The target is a DUF4054 domain-containing protein from Enterobacterales.

Target sequence: MPKNQSLPAVSDFRREFPQFADPAKYPEAQIQFRLNLADELLTENVTGKKLFPYFAGLFVAHYMTLWAADSRAMLAGGPGGSTNGVQSSSPLTR

Starting nanobody, numbered sequentially along the chain: QLQLVESGGGLVQAGGSLRLSCTASGSSDAMGWFRQGPGKEREFVASIIVASGLTYYADSVKGRFTISRDNAKNTLYLQMNSLKSEDTAVYYCAAINFSPGRSMTAHWGKGTRVTVSS

Folding the sequences together gives this model.
Amino acid sequence: MPKNQSLPAVSDFRREFPQFADPAKYPEAQIQFRLNLADELLTENVTGKKLFPYFAGLFVAHYMTLWAADSRAMLAGGPGGSTNGVQSSSPLTR
Amino acid sequence: QLQLVESGGGLVQAGGSLRLSCTASGSSDAMGWFRQGPGKEREFVASIIVASGLTYYADSVKGRFTISRDNAKNTLYLQMNSLKSEDTAVYYCAAINFSPGRSMTAHWGKGTRVTVSS
């Protein structure tokens, strides 16, 4: 159960941030996980009840942007950004 | 601590334009503009996610206001066009940091007054 009464649902977040509307690019589970984090880390006491959904939305949008960039980098560049693929399992791979 | 200095407010006729500026003394994860009209609660106007440049606007200002940021100067802008008397308010800049393991930290400027006369 959310600690903050005004915490948005995933559908509310997608409506307010339509850049994240596509569930194939931005899975519900990833958004929900970050909404749960926002509920833990933000309080209506700091933001006020009326502004809380906007701050929670910004929180989720920020971390969804970082998640999406990491996911694309992992798919495109492989682990650690190594330019020498034969050593990809080594701790020396970067 | 992070300091925010707004400028650009003033008196303008309806239909006119103003550009607000907000210079931050350090970096943040998100920045935004909020406003408080006479006898009203503070309300959201526009925001930007610093890392991605994604923007969001309140319905009441969509198509009239544009938020932007100069990353090199840590300066947030709000271009306000087609101003209406309803836009009369004190405009506050906010800088927001999301820290793992901590509550969100919000820093607010002192505000800049915008008055739109008819």

Nothing here was measured; the structures and outcomes all come from computational prediction.

The first candidate put arginine in place of the nanobody's Val50 and phenylalanine in place of Met104, and was predicted to roughly match its parent, the starting design. Position 50 made no lasting contact either way. Phe104 kept methionine's contacts with target Leu42 and Phe55 and added Val46 and Thr47, but lost a backbone hydrogen bond to Leu41, perhaps an even trade. Neither substitution was kept.

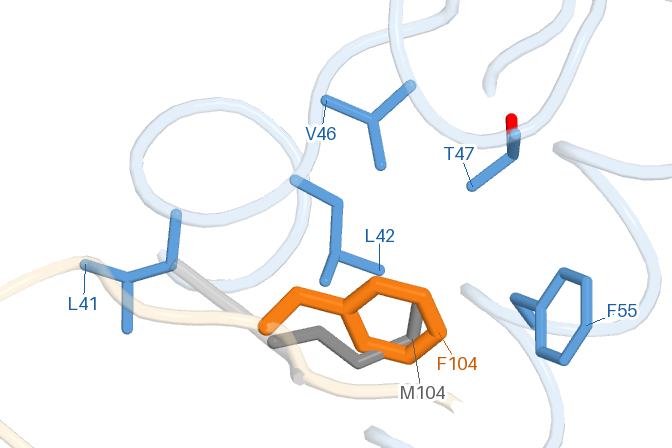
Phenylalanine in place of Met104 near target Leu42 and Phe55, with the old side chain gray, the new one orange and target residues blue. In every panel, a dashed line is a polar contact in that particular model; the description keeps to bonds found in a majority of the models.

With leucine in place of Arg102 and phenylalanine again in place of Met104, one would expect binding about as tight as the parent's. Phe104 repeated its trade, while position 102 lost only a glancing contact with target Leu41. The parent stayed.

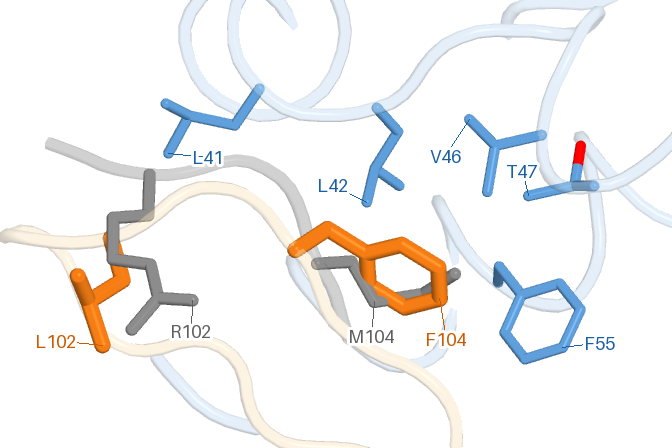
Leucine at 102 and phenylalanine at 104, with target Leu41, Val46 and Phe55.

The candidate with asparagine in place of Asp29 and glutamate in place of Ser47 was a weaker predicted hit. The original residues had rested against target His62 and Leu58, respectively, but the variant could not be placed reliably. A charge beside the greasy Leu58 may have been costly.

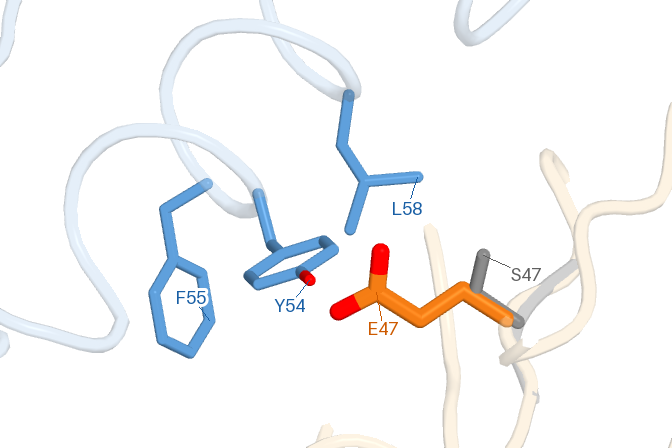
Glutamate in place of Ser47, overlaid on the parent's pose near target Tyr54, Phe55 and Leu58.

Serine in place of Tyr56 and valine in place of Phe98 seemed to diminish predicted affinity. Tyr56 had met target Phe17, and Phe98 had sat among Leu58, Phe59, His62 and Tyr63. No dependable pose emerged to show which missing ring mattered.

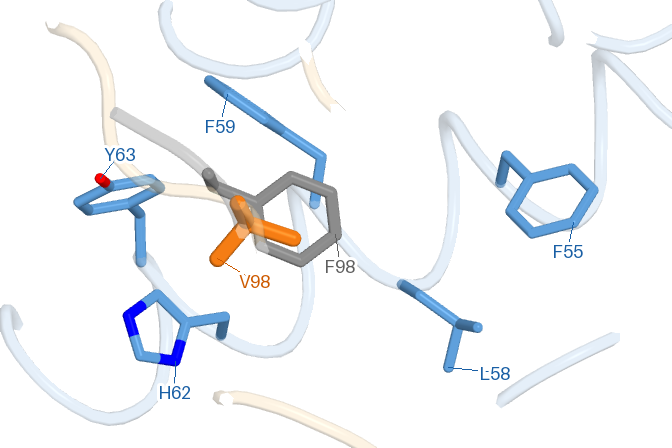
Valine in place of Phe98, with target Leu58, Phe59, His62 and Tyr63.

Leucine in place of Ile49 and glycine in place of Ser103 were predicted to outperform the parent by a wide margin. Leu49 kept isoleucine's contacts with target Ala61 and His62, while Gly103 brushed Leu42 and Phe59 as well as Leu41. Elsewhere, binder Tyr56 gained target Leu58 and binder Pro100 reached target Leu92, although binder Asp59 neared the target's like-charged Glu16. Different branching at 49 or a more pliable loop at 103 may have improved the seating. This candidate became the parent.

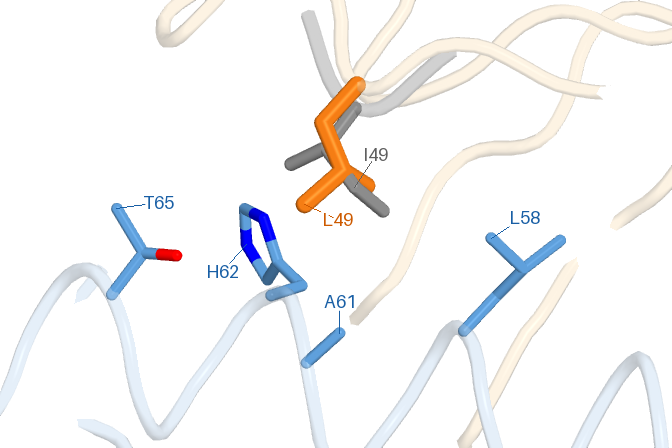
Leucine in place of Ile49, with target Ala61 and His62.

Given phenylalanine in place of Ser99 and tyrosine in place of Met104, one would expect far weaker binding. Ser99 had grazed target Leu41 and Tyr63, and Met104 had leaned on Leu42 and Phe55. Two new rings may have crowded the loop, but the pose was too uncertain to tell.

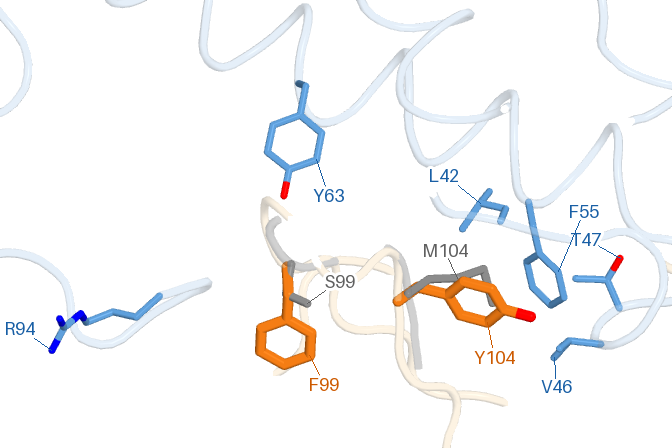
Phenylalanine at 99 and tyrosine at 104, with target Leu42, Phe55 and Tyr63.

A binder with isoleucine in place of Tyr56 and serine in place of Phe98 was a much weaker computed hit. It gave up the ring against target Phe17 and Leu58, along with the one reaching Phe59, His62 and Tyr63, and had no convincing pose. Again, the two losses could not be separated.

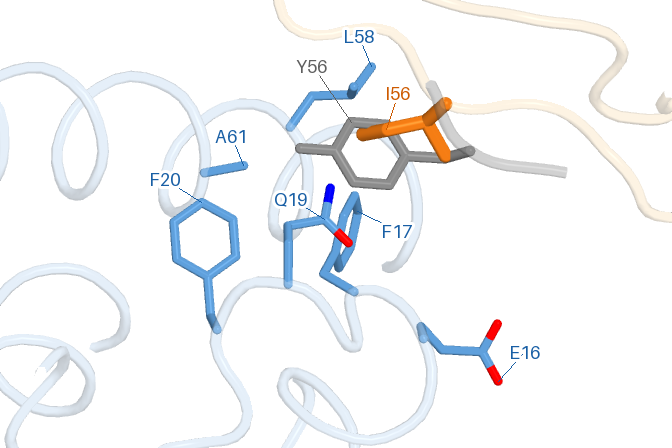
Isoleucine in place of Tyr56, with target Phe17 and Leu58.

Serine in place of Asp29 and phenylalanine in place of Met104 appeared to cut modelled affinity sharply. The shorter Ser29 lost a salt bridge to target Arg94 and scarcely reached His62, where aspartate had packed. Phe104 again added target Val46 and Thr47. Since an earlier parent had tolerated that ring, serine was the likelier cause.

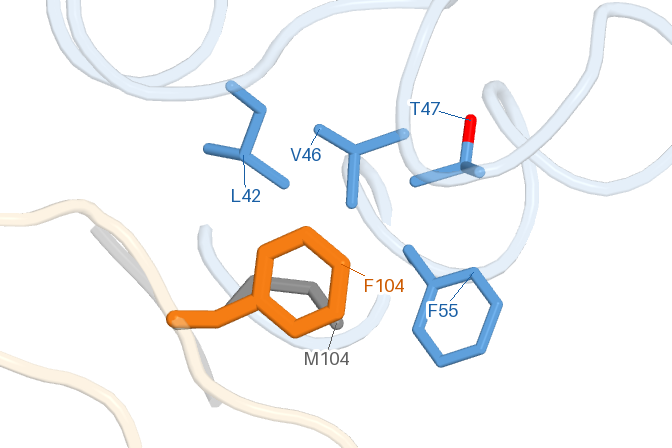
Phenylalanine in place of Met104, with target Leu42, Val46, Thr47 and Phe55.

Asparagine in place of Ser47 and tryptophan in place of Phe98 were predicted to fall far short of the parent. Both original residues had touched target Leu58, with Phe98 also covering Phe59, His62 and Tyr63. Larger side chains may not have fitted against this helix, though there was no trustworthy pose to check.

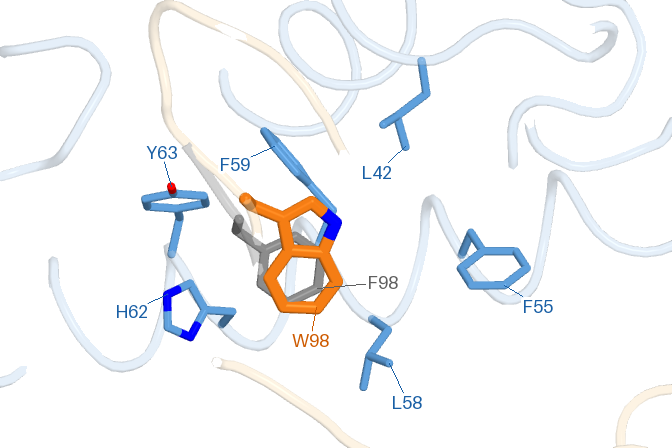
Tryptophan in place of Phe98, with target Leu58, Phe59, His62 and Tyr63.

With valine in place of Thr55 and asparagine in place of Gly103, one would expect a much looser grip. Position 55 lost its backbone hydrogen bond to target Gln19, and Asn103 skimmed Glu40 and Leu41 instead of Leu41, Leu42 and Phe59. New backbone hydrogen bonds at binder Phe98 and Met104 apparently did not compensate, and the contacts left the size of the drop unexplained.

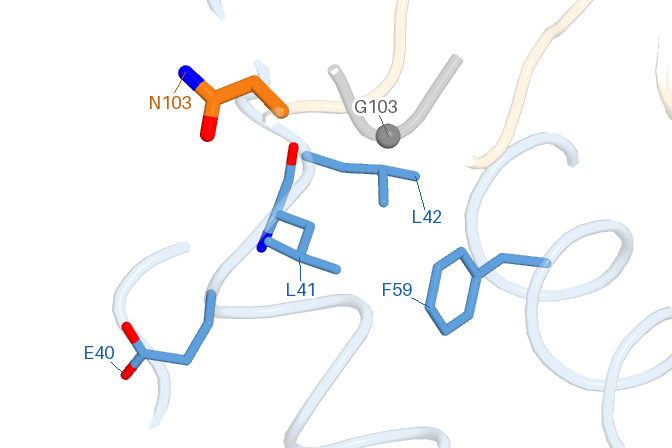
Asparagine in place of Gly103, with target Glu40 and Leu41.

The candidate with asparagine in place of Asp29 and tryptophan in place of Tyr56 was a stronger predicted hit. Asn29 stayed against target His62 without the Arg94 salt bridge. Trp56 kept target Phe17 and Leu58, added Ala61 and Gln19, and hydrogen-bonded to the latter. Its broad ring plausibly suited this partly polar patch, outweighing contacts lost by binder Leu54 and Pro100, although neither substitution was tested alone. Both were carried forward.

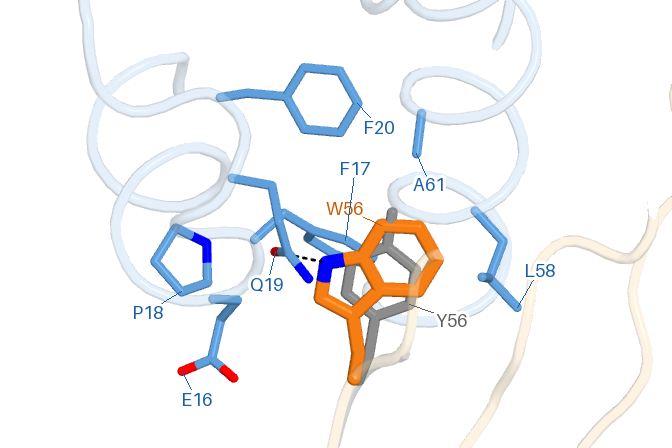
Tryptophan in place of Tyr56, with target Phe17, Gln19, Leu58 and Ala61.

Alanine in place of Trp56 and tyrosine in place of Ile96 seemed to reduce predicted affinity severely, leaving no reliable pose. A methyl group could hardly span target Phe17, Gln19, Leu58 and Ala61 as tryptophan had, and tyrosine may have been too bulky where isoleucine met target Phe55.

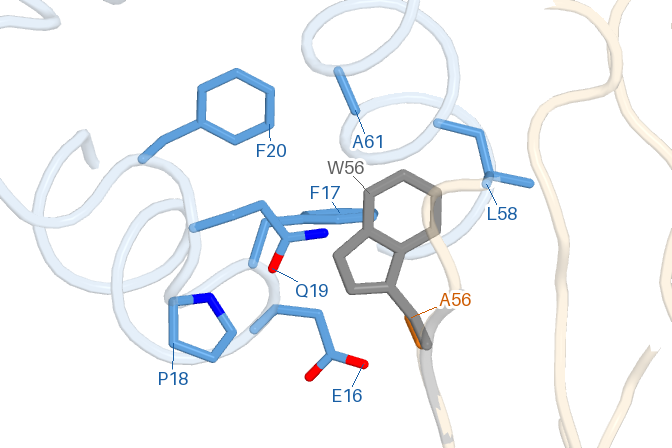
Alanine in place of Trp56, with target Phe17, Gln19, Leu58 and Ala61.

Tyrosine in place of Trp56 and proline in place of Arg102 were computed to underperform the parent badly. Tyr56 kept target Phe17 but exchanged Gln19, Leu58 and Ala61 for Tyr54 and a hydrogen-bonded contact with Glu16. Pro102, like arginine, only grazed target Leu41. The smaller ring, a stiffened loop or both could have been responsible.

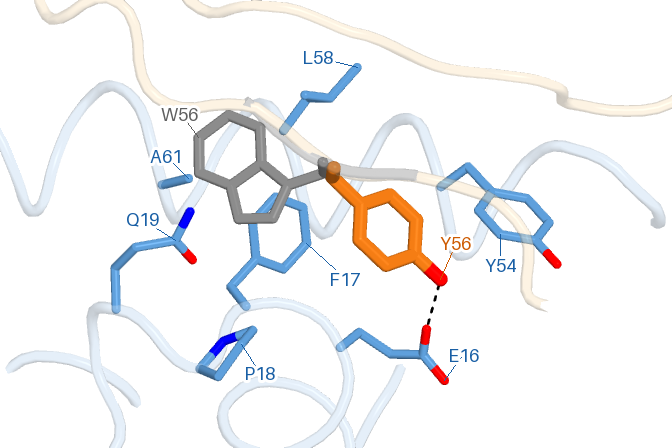
Tyrosine in place of Trp56, with target Glu16, Phe17, Gln19 and Tyr54.

With proline in place of Phe98 and threonine in place of Gly101, one would expect tighter binding than the parent's. Pro98 reduced the ring's broad packing to a light touch on target Tyr63, and Thr101 brushed Leu41 where glycine had no steady partner. But the pose shifted: binder Phe34, Ala94 and Ile96 gained target Tyr54, Phe55 and Leu58, respectively, while binder Met104 lost its packing and Thr55 its hydrogen bond. A reshaped loop may have let the nanobody settle better against the helix. This became the parent.

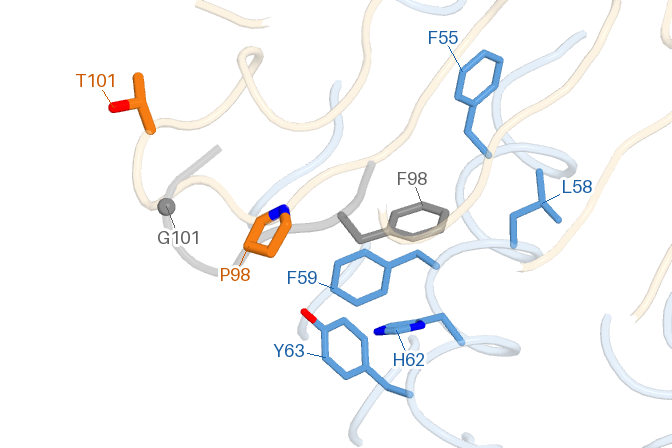
Proline at 98 and threonine at 101, with target Phe59, His62 and Tyr63.

A binder with alanine in place of Pro98 and alanine in place of Gly103 was a far weaker predicted hit. Ala98 gained target Phe59 and a backbone hydrogen bond to Tyr63. However, position 103 lost its backbone pairing with target Leu41, and binder Arg102 lost a hydrogen bond to target Asp39. The loop's shape may have depended on proline's rigidity, glycine's freedom or both.

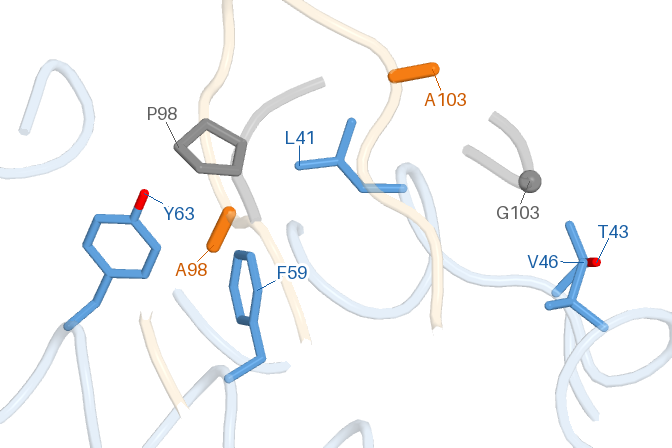
Alanines at 98 and 103, with target Leu41, Phe59 and Tyr63.

Phenylalanine in place of Thr105 and leucine in place of Ala106 appeared to lower computed affinity greatly. Thr105 had hydrogen-bonded to the backbone of target Leu41 and nestled against Leu41, Leu42 and Phe59; Phe105 held none of these. Leu106 kept target Phe55 and added Thr47, so losing the small polar threonine was the likelier cause.

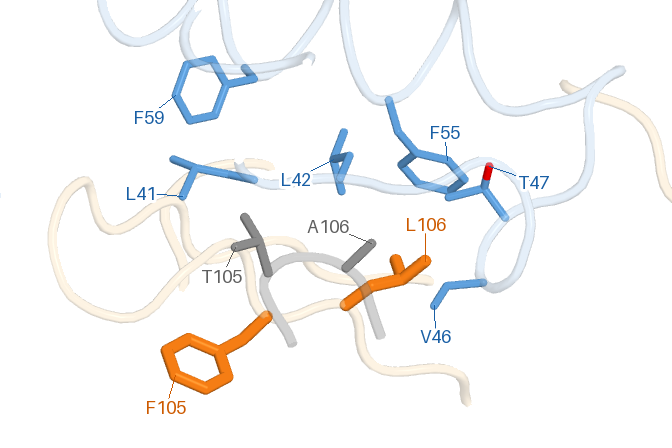
Phenylalanine at 105 and leucine at 106, with target Leu41, Thr47, Phe55 and Phe59.

The best design overall carried Asn29, Leu49, Trp56, Pro98, Thr101 and Gly103, and the predictions ranked it far above the start, with a confidently modelled interface.

Final sequence: QLQLVESGGGLVQAGGSLRLSCTASGSSNAMGWFRQGPGKEREFVASILVASGLTWYADSVKGRFTISRDNAKNTLYLQMNSLKSEDTAVYYCAAINPSPTRGMTAHWGKGTRVTVSS

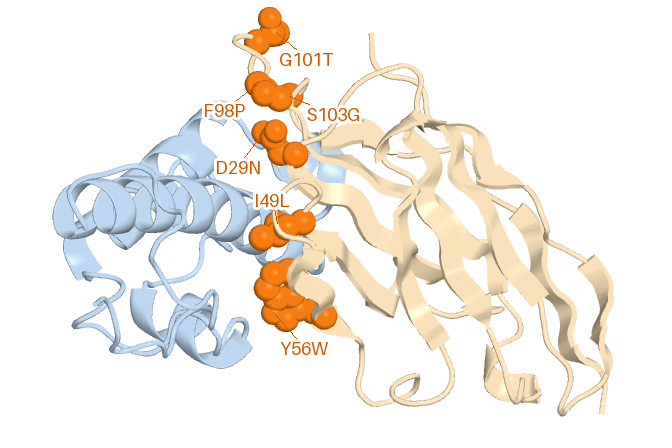
The whole final complex, with the target pale blue, the binder pale orange and side chains that differ from the start as orange spheres.

Against this target, the predictions favor covering the largely hydrophobic helix face from Leu51 to His62 with nonpolar side chains: binder Phe34, Phe44, Leu49, Ile96 and Trp108, alongside small residues at 30, 47, 94 and 106. They favor tryptophan at 56, bridging that helix to target Phe17 and Gln19, and a residue at 29 long enough to pack against target His62. Around target Asp39 to Leu41, they favor hydrogen bonds to the backbone from binder Arg102, Gly103 and Thr105, in a loop with proline at 98.

Because substitutions came in pairs, the warnings are tentative. The predictions argue against small or aliphatic residues at binder position 56, larger polar ones at 47, any side chain at 103, and bulky rings at 96, 99 or 105.